Antibody Fv mutations against cobalamin biosynthesis protein CbiX

The target was cobalamin biosynthesis protein CbiX from Comamonadaceae: MNPSFDSGTGVVLFAHGSRDPLWRLPIDAVAERMKATYPELPVAVAFLELTQPDLPSTIEQMMKQGLSHVRIVPMFLGVGRHAREDLPEIVHGLSEAYPQMRFELLPAMGEHPAMTSLMARIAAGHENPAIDI

The starting Fv, numbered sequentially along each chain, was: VH: QVQLVQSGAEVKKPGASVKVSCKASGYPFLVYKMEWVRQAPRQGLEWMGEIILHNGKARLNQKFKDRVTMTRDTSTSTVYMELSSLRSEDTAVYYCARSMWLISMDYWGQGTLVTVSS VL: DIVMTQTPLSLSVTPGQPASISCRSSQSLLEDDGSIFLYWYLHKPGQPPQLLIYEASNRASGVPDRFSGSGSGTDFTLKISRVEAEDVGVYYCMQGFDYPLTFGGGTKVEIK

Predicted complex (target, then binder):
Amino acid sequence: MNPSFDSGTGVVLFAHGSRDPLWRLPIDAVAERMKATYPELPVAVAFLELTQPDLPSTIEQMMKQGLSHVRIVPMFLGVGRHAREDLPEIVHGLSEAYPQMRFELLPAMGEHPAMTSLMARIAAGHENPAIDI
Amino acid sequence: QVQLVQSGAEVKKPGASVKVSCKASGYPFLVYKMEWVRQAPRQGLEWMGEIILHNGKARLNQKFKDRVTMTRDTSTSTVYMELSSLRSEDTAVYYCARSMWLISMDYWGQGTLVTVSS
Amino acid sequence: DIVMTQTPLSLSVTPGQPASISCRSSQSLLEDDGSIFLYWYLHKPGQPPQLLIYEASNRASGVPDRFSGSGSGTDFTLKISRVEAEDVGVYYCMQGFDYPLTFGGGTKVEIK
Repeated sequence: MNPSFDSGTGVVLFAHGSRDPLWRLPIDAVAERMKATYPELPVAVAFLELTQPDLPSTIEQMMKQGLSHVRIVPMFLGVGRHAREDLPEIVHGLSEAYPQMRFELLPAMGEHPAMTSLMARIAAGHENPAIDI
Repeated sequence: QVQLVQSGAEVKKPGASVKVSCKASGYPFLVYKMEWVRQAPRQGLEWMGEIILHNGKARLNQKFKDRVTMTRDTSTSTVYMELSSLRSEDTAVYYCARSMWLISMDYWGQGTLVTVSS
Repeated sequence: DIVMTQTPLSLSVTPGQPASISCRSSQSLLEDDGSIFLYWYLHKPGQPPQLLIYEASNRASGVPDRFSGSGSGTDFTLKISRVEAEDVGVYYCMQGFDYPLTFGGGTKVEIK
């Protein structure tokens, strides 16, 4: 069942970058599954540093695609005090820099109750081959 | 490309004020913070404070709190640092540098020499 | 305020030889999420400071791989595997964990 979003909504999976080209593969896998499962929902991957594209470049590209609302999904297990203070400021800065675009910052992926439940099941040995990759 | 271009050197008398500008280009200015760092002759680097550019709120080193004002002009992508009640000990090169979360002071301005002398 | 203590105060290094600089903080720079708020800068003569290492061990863009950072908690090291002439300058560690941001006292690196 596809989630209901306003027309013109896209998703950015926001992650740490790395000089290691394999680092991004798990993030890309989420994006590819989203494209397959939710074909009407544009999705992109953006990185903080070291790996292209960065977050502002990704937002500019989404504006060119005609999107007006972006959900920013931090691909982190959790966040410390600095991230809790700074990520909202980054998103507020984006809102001021790109006033035609509306931004929504989600909680870190690892903090979502559904993700917590899934991680607990996998850690306890309840693996599904279809979930392995 | 990211550039931070600062205003030119200043010569001031004790008790005066100086306002140093830092014009940013090549990146989305409002997404970042701006740090101010100084270096007095034969001294190390000293952090003076920072300003969050989207809202203009500053965090100042308590050493300078009553004498430092940080502002920005979002229409020109320019940050300002004003230091008042100047003393000879304020003679230094003043730098702006940008930051965002985990990436602290990755690009710096060229520096502005402020000389305070009678 | 977090005090940052660098050693040594200066190094004179034969070109091609390694160099090592120590930085210690008066309290942990490790965040609960694993982020480490320790940074290394190089201030070359006639240039503004430049970022070398962020989060203790990550090289900034354009920094050669002969530079490496390590450490966690309160004890940090910058290593230059083979010092070159363009590496001359003053090296500073800096903590971004708590305000005010504070730098180490600097380590001057010279070619012998």

Every structure and effect described here was predicted, and none came from measurement.

The first mutant carried light-chain D33→L. The aspartate lay against target V79 and G80 and hydrogen-bonded to the G80 backbone. The leucine was strongly disfavored by the calculation, and no reliable complex emerged. Its side chain cannot accept a hydrogen bond, which may have contributed.

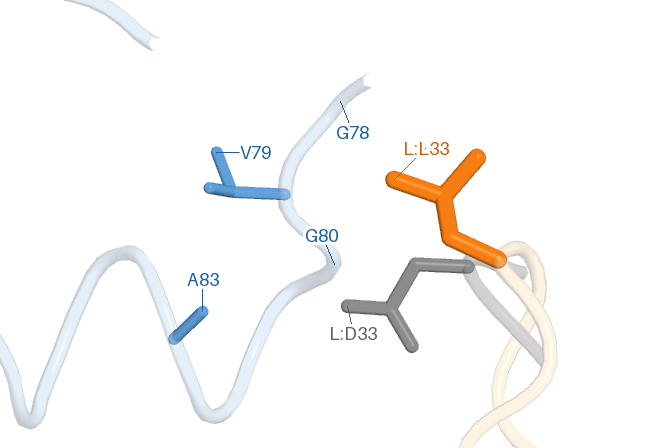
Light-chain D33→L beside target V79 and G80, with the old side chain gray, the new one orange and target residues blue. Here and below, any dashes link polar atoms that lie close in one sampled model; the text goes by what most predictions agree on, which may be fewer bonds.

Heavy-chain V31→W replaced a valine resting on L94 in a target helix. This mutant was a far poorer predicted binder than the starting template. It could not be placed with confidence; the indole was plausibly too large to fit against the helix.

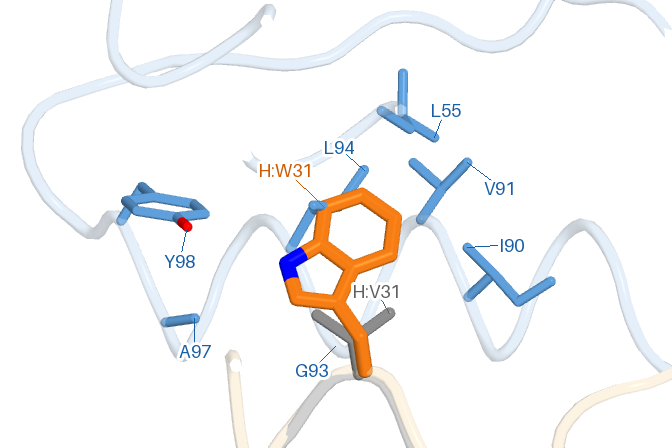
Heavy-chain V31→W, laid onto the template's pose, near target I90, G93 and L94.

Next, heavy-chain V31→W came with heavy-chain H54→N and light-chain D33→S. The histidine had hydrogen-bonded to target E89 and also touched H92, G93 and E96. The combination was predicted to impair binding severely. No dependable pose resulted, and the tryptophan alone could have accounted for the loss.

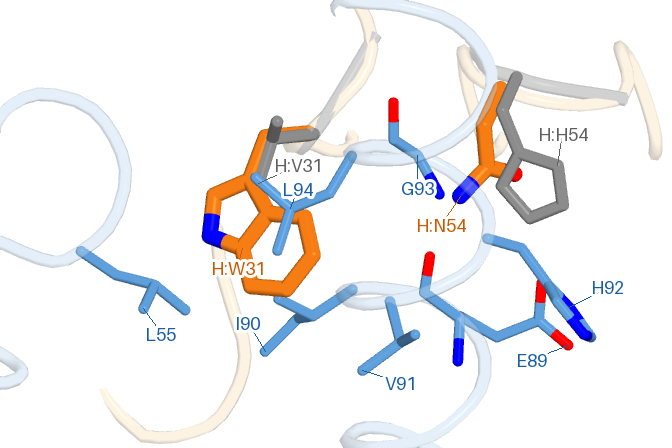
Heavy-chain H54→N and V31→W, laid onto the template's pose, near target E89, H92 and L94.

Another mutant combined heavy-chain I52→V and M100→N with light-chain F97→V. On the target, the isoleucine grazed E89, the methionine covered I90, and the phenylalanine leaned on H82 while making backbone hydrogen bonds with R81 and H82. These mutations were expected to reduce affinity greatly. The binding mode was unresolved, but each removed nonpolar surface, so lost packing seemed likely.

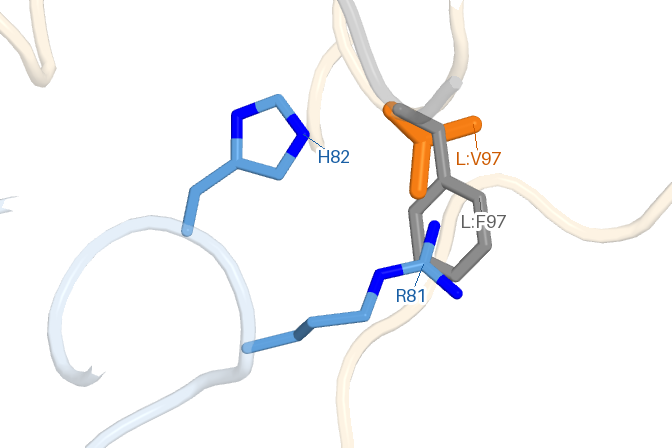
Light-chain F97→V beside target R81 and H82.

Heavy-chain L30→A shortened a leucine that touched target E96 and A97. The calculation favored this mutant, and it became the template. The alanine sat against target G93 and E96. Heavy-chain I52 and light-chain N58 gained packing with target E89 and L50 respectively, while heavy-chain H54 lost its packing with E96, as did light-chain E31 with R81. A compact side chain may have let the loop settle better along the helix.

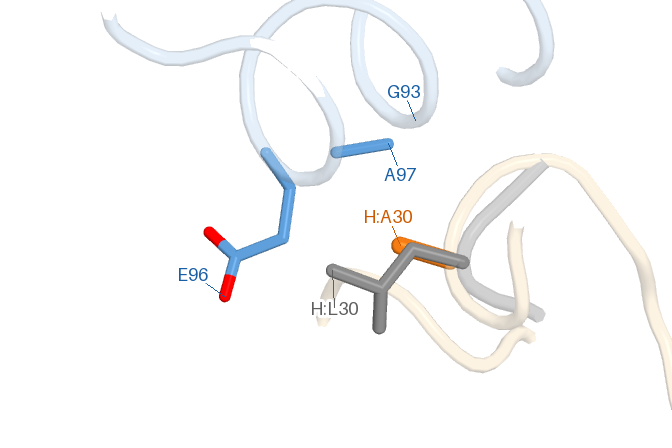
Heavy-chain L30→A beside target G93, E96 and A97.

Heavy-chain P28→T altered a proline in contact with target P56 and Y98. The result was a better predicted binder and was carried forward. Threonine kept both contacts and added a hydrogen bond to Y98, a plausible benefit of its hydroxyl. Elsewhere, light-chain Y54 gained a hydrogen bond to target E49, and light-chain E55 no longer sat near that like charge.

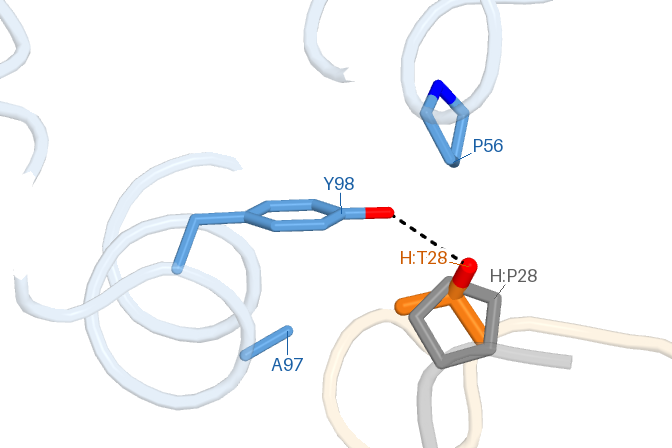
Heavy-chain P28→T beside target P56, A97 and Y98.

Heavy-chain V31→A and L102→A were then joined by light-chain F97→L. The original side chains met target L94, L48 and H82, respectively. Together the mutations were computed to be highly unfavorable, leaving no trustworthy pose. Shrinking several hydrophobic contacts probably loosened the interface, though their separate costs were unknown.

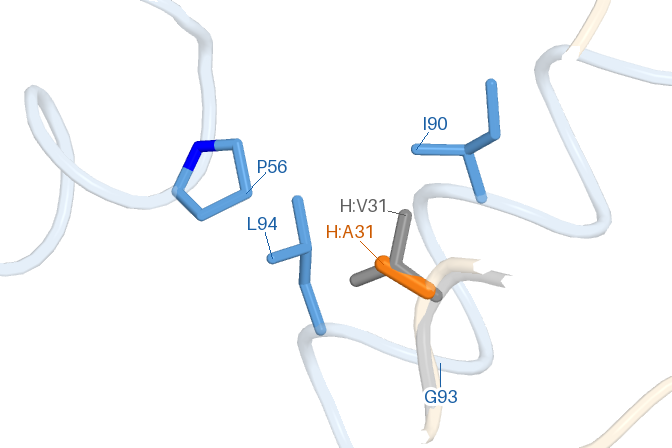
Heavy-chain V31→A near target P56, I90, G93 and L94.

Heavy-chain V31→W returned alone on the updated template, where the valine still touched target L94. Again it was strongly disfavored by the calculation, without a reliable placement. The changes at heavy-chain positions 28 and 30 had apparently made no room for an indole.

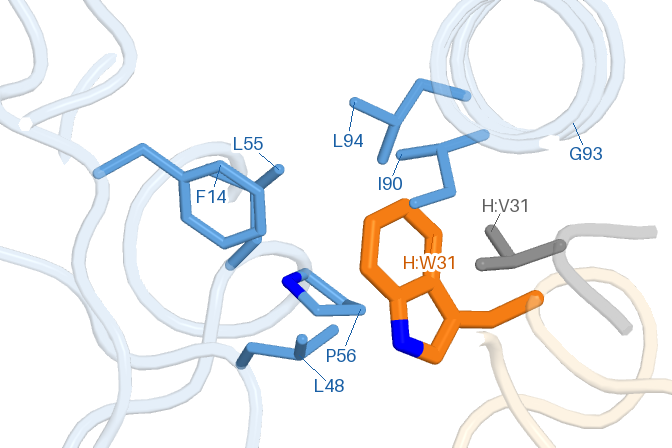
Heavy-chain V31→W among target L55, P56, I90 and L94.

Heavy-chain W101→R replaced a ring nestled among target L48, F76, A83, D86 and L87. A large reduction in affinity was expected. Arginine kept only the D86 contact, while heavy-chain K33 lost its salt bridge to D86 and light-chain Y54 its hydrogen bond to target E49. A flexible, charged side chain was presumably a poor filler for this mostly hydrophobic pocket, even with an acid nearby.

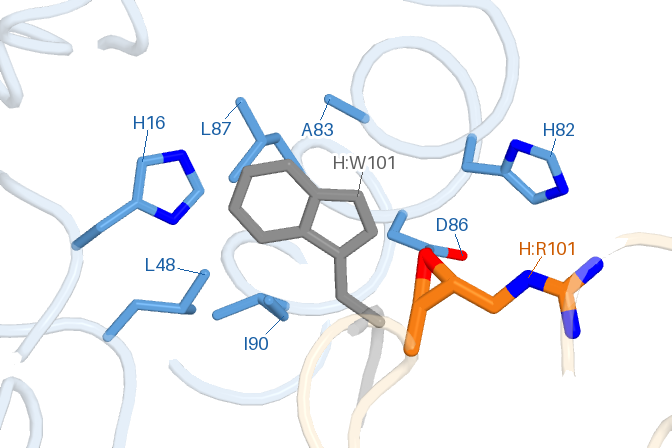
Heavy-chain W101→R among target H16, L48, A83, D86 and L87.

Heavy-chain K33→I was tested with light-chain E31→D and Y54→R. The lysine paired with target D86; the glutamate hydrogen-bonded to target H82 and the R81 backbone, and the tyrosine to target E49. This mutant was a poorer predicted binder than the template. The aspartate kept those hydrogen bonds and added one to the H82 backbone, but the isoleucine made no steady contact and the arginine scarcely reached E49. The lost bonds to D86 and E49 were therefore the likelier causes.

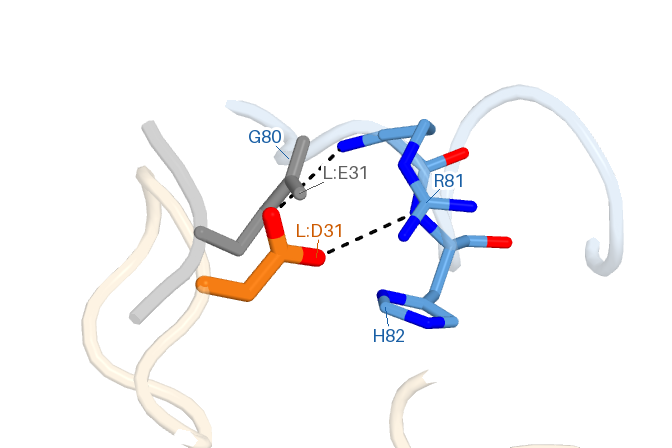
Light-chain E31→D beside target G80, R81 and H82.

Heavy-chain K33→P came with light-chain D33→S and D98→N, at the residues engaging target D86, the G80 backbone and R81, respectively. The set was predicted to impair binding. Proline lost the D86 salt bridge, serine touched only target V79, and asparagine made a hydrogen bond to R81 in place of a salt bridge. Any of these losses could have mattered.

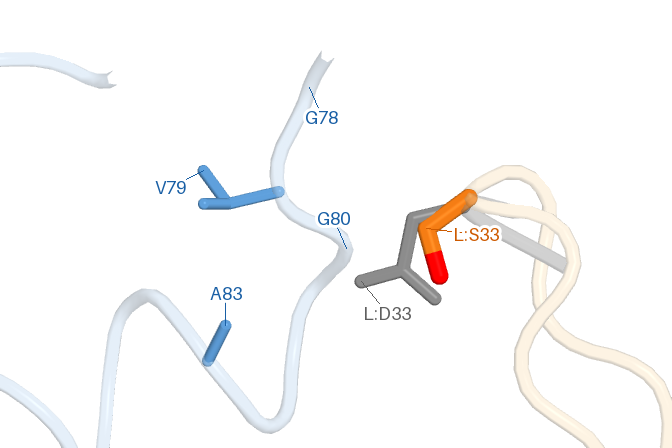
Light-chain D33→S beside target G78, V79, G80 and A83.

Light-chain R59→E reversed a positive charge close to target R19, with which the residue also made a backbone hydrogen bond. Predicted binding was essentially unchanged, so the template stayed. The glutamate lay against R19, and light-chain V63 now supplied a backbone hydrogen bond to it. No salt bridge appeared.

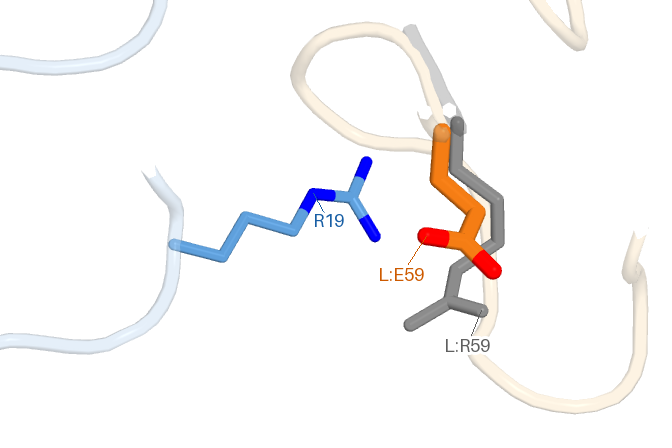
Light-chain R59→E beside target R19.

Light-chain R59→S put a small, uncharged residue next to the same target arginine. This too was computed to be neutral and was not kept. Serine only brushed target R19 and L50. Taken together, the two substitutions suggested that the neighboring like charges cost little.

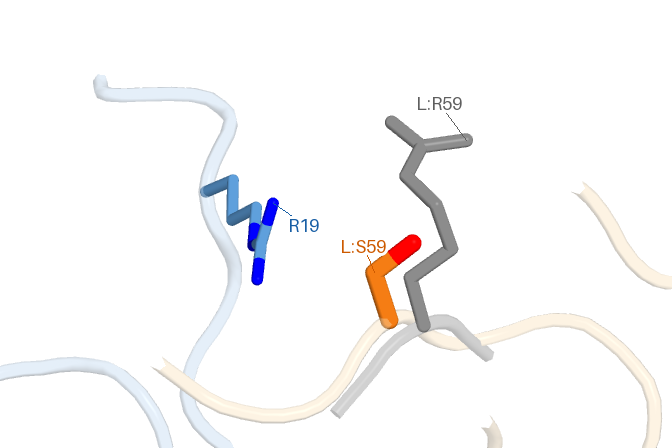
Light-chain R59→S beside target R19.

Heavy-chain A30→P was combined with light-chain D32→S and S35→H. The alanine touched target G93 and E96, whereas neither light-chain residue had a steady contact. These mutations were expected to enhance affinity, and all three entered the template. Proline kept the alanine's contacts and added target A97, serine grazed G80, and histidine met target H16, as did heavy-chain W101. Heavy-chain H54 lost touch with target E96. The added packing may have explained the gain, but no single mutation could be credited.

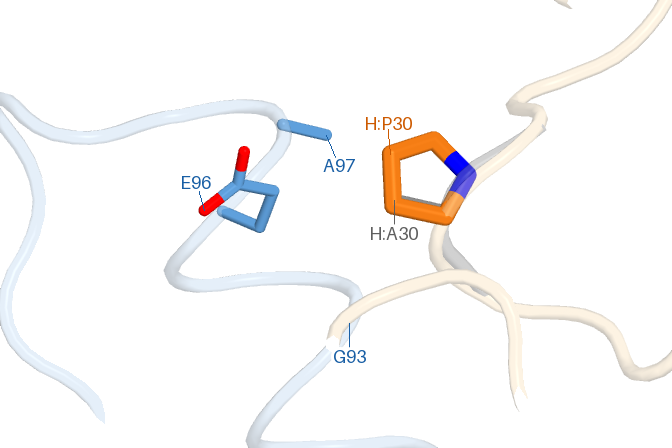
Heavy-chain A30→P beside target G93, E96 and A97.

Heavy-chain T28→L was paired with light-chain E31→Q and D33→L. In this template the threonine touched target P56, while the two acids hydrogen-bonded to the target's G80–H82 stretch. The mutant was a much poorer predicted binder and had no dependable pose. Light-chain D33→L had been strongly disfavored alone, so little could be inferred about its companions.

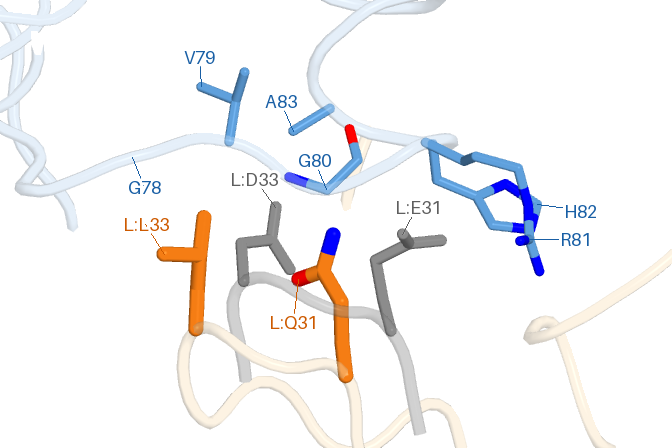
Light-chain D33→L and E31→Q beside target V79, G80, R81 and H82.

The best design overall carried heavy-chain P28→T and L30→P, the latter by way of alanine, with light-chain D32→S and S35→H. It was a far better predicted binder than the start, although its interface was modelled with only moderate confidence. Its sequence was: VH: QVQLVQSGAEVKKPGASVKVSCKASGYTFPVYKMEWVRQAPRQGLEWMGEIILHNGKARLNQKFKDRVTMTRDTSTSTVYMELSSLRSEDTAVYYCARSMWLISMDYWGQGTLVTVSS VL: DIVMTQTPLSLSVTPGQPASISCRSSQSLLESDGHIFLYWYLHKPGQPPQLLIYEASNRASGVPDRFSGSGSGTDFTLKISRVEAEDVGVYYCMQGFDYPLTFGGGTKVEIK

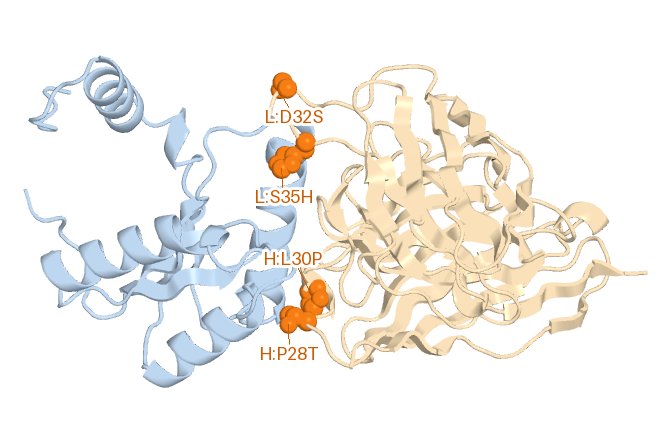
The whole final complex, with the target pale blue, the binder pale orange and side chains that differ from the start as orange spheres.

For this target, the predictions favored a hydrophobic center flanked by polar contacts. Heavy-chain W101 filled the pocket around target L48, F76 and L87, where arginine was strongly disfavored. Heavy-chain V31 suited target L94, and tryptophan there was disfavored on two templates. Heavy-chain M100 and L102 and light-chain F97 also seemed worth keeping large and nonpolar, though they were changed only in combinations.

Around that center, the favored designs kept light-chain E31 and D33 as hydrogen-bond acceptors for target G80–H82, an acid at light-chain 98 for R81, and a base at heavy-chain 33 for D86. Heavy-chain H54 and light-chain Y54 bonded to target E89 and E49, respectively. Of these, only light-chain D33 was mutated alone.

The predicted gains came at the edges: compact alanine or proline at heavy-chain 30, threonine at heavy-chain 28 (although its hydrogen bond to target Y98 did not persist), and possibly light-chain S32 and H35. Charge at light-chain 59 made little difference. The calculations argued mainly against bulk at heavy-chain 31, arginine in the central pocket, leucine at light-chain 33, and removing several hydrophobic contacts or salt bridges at once.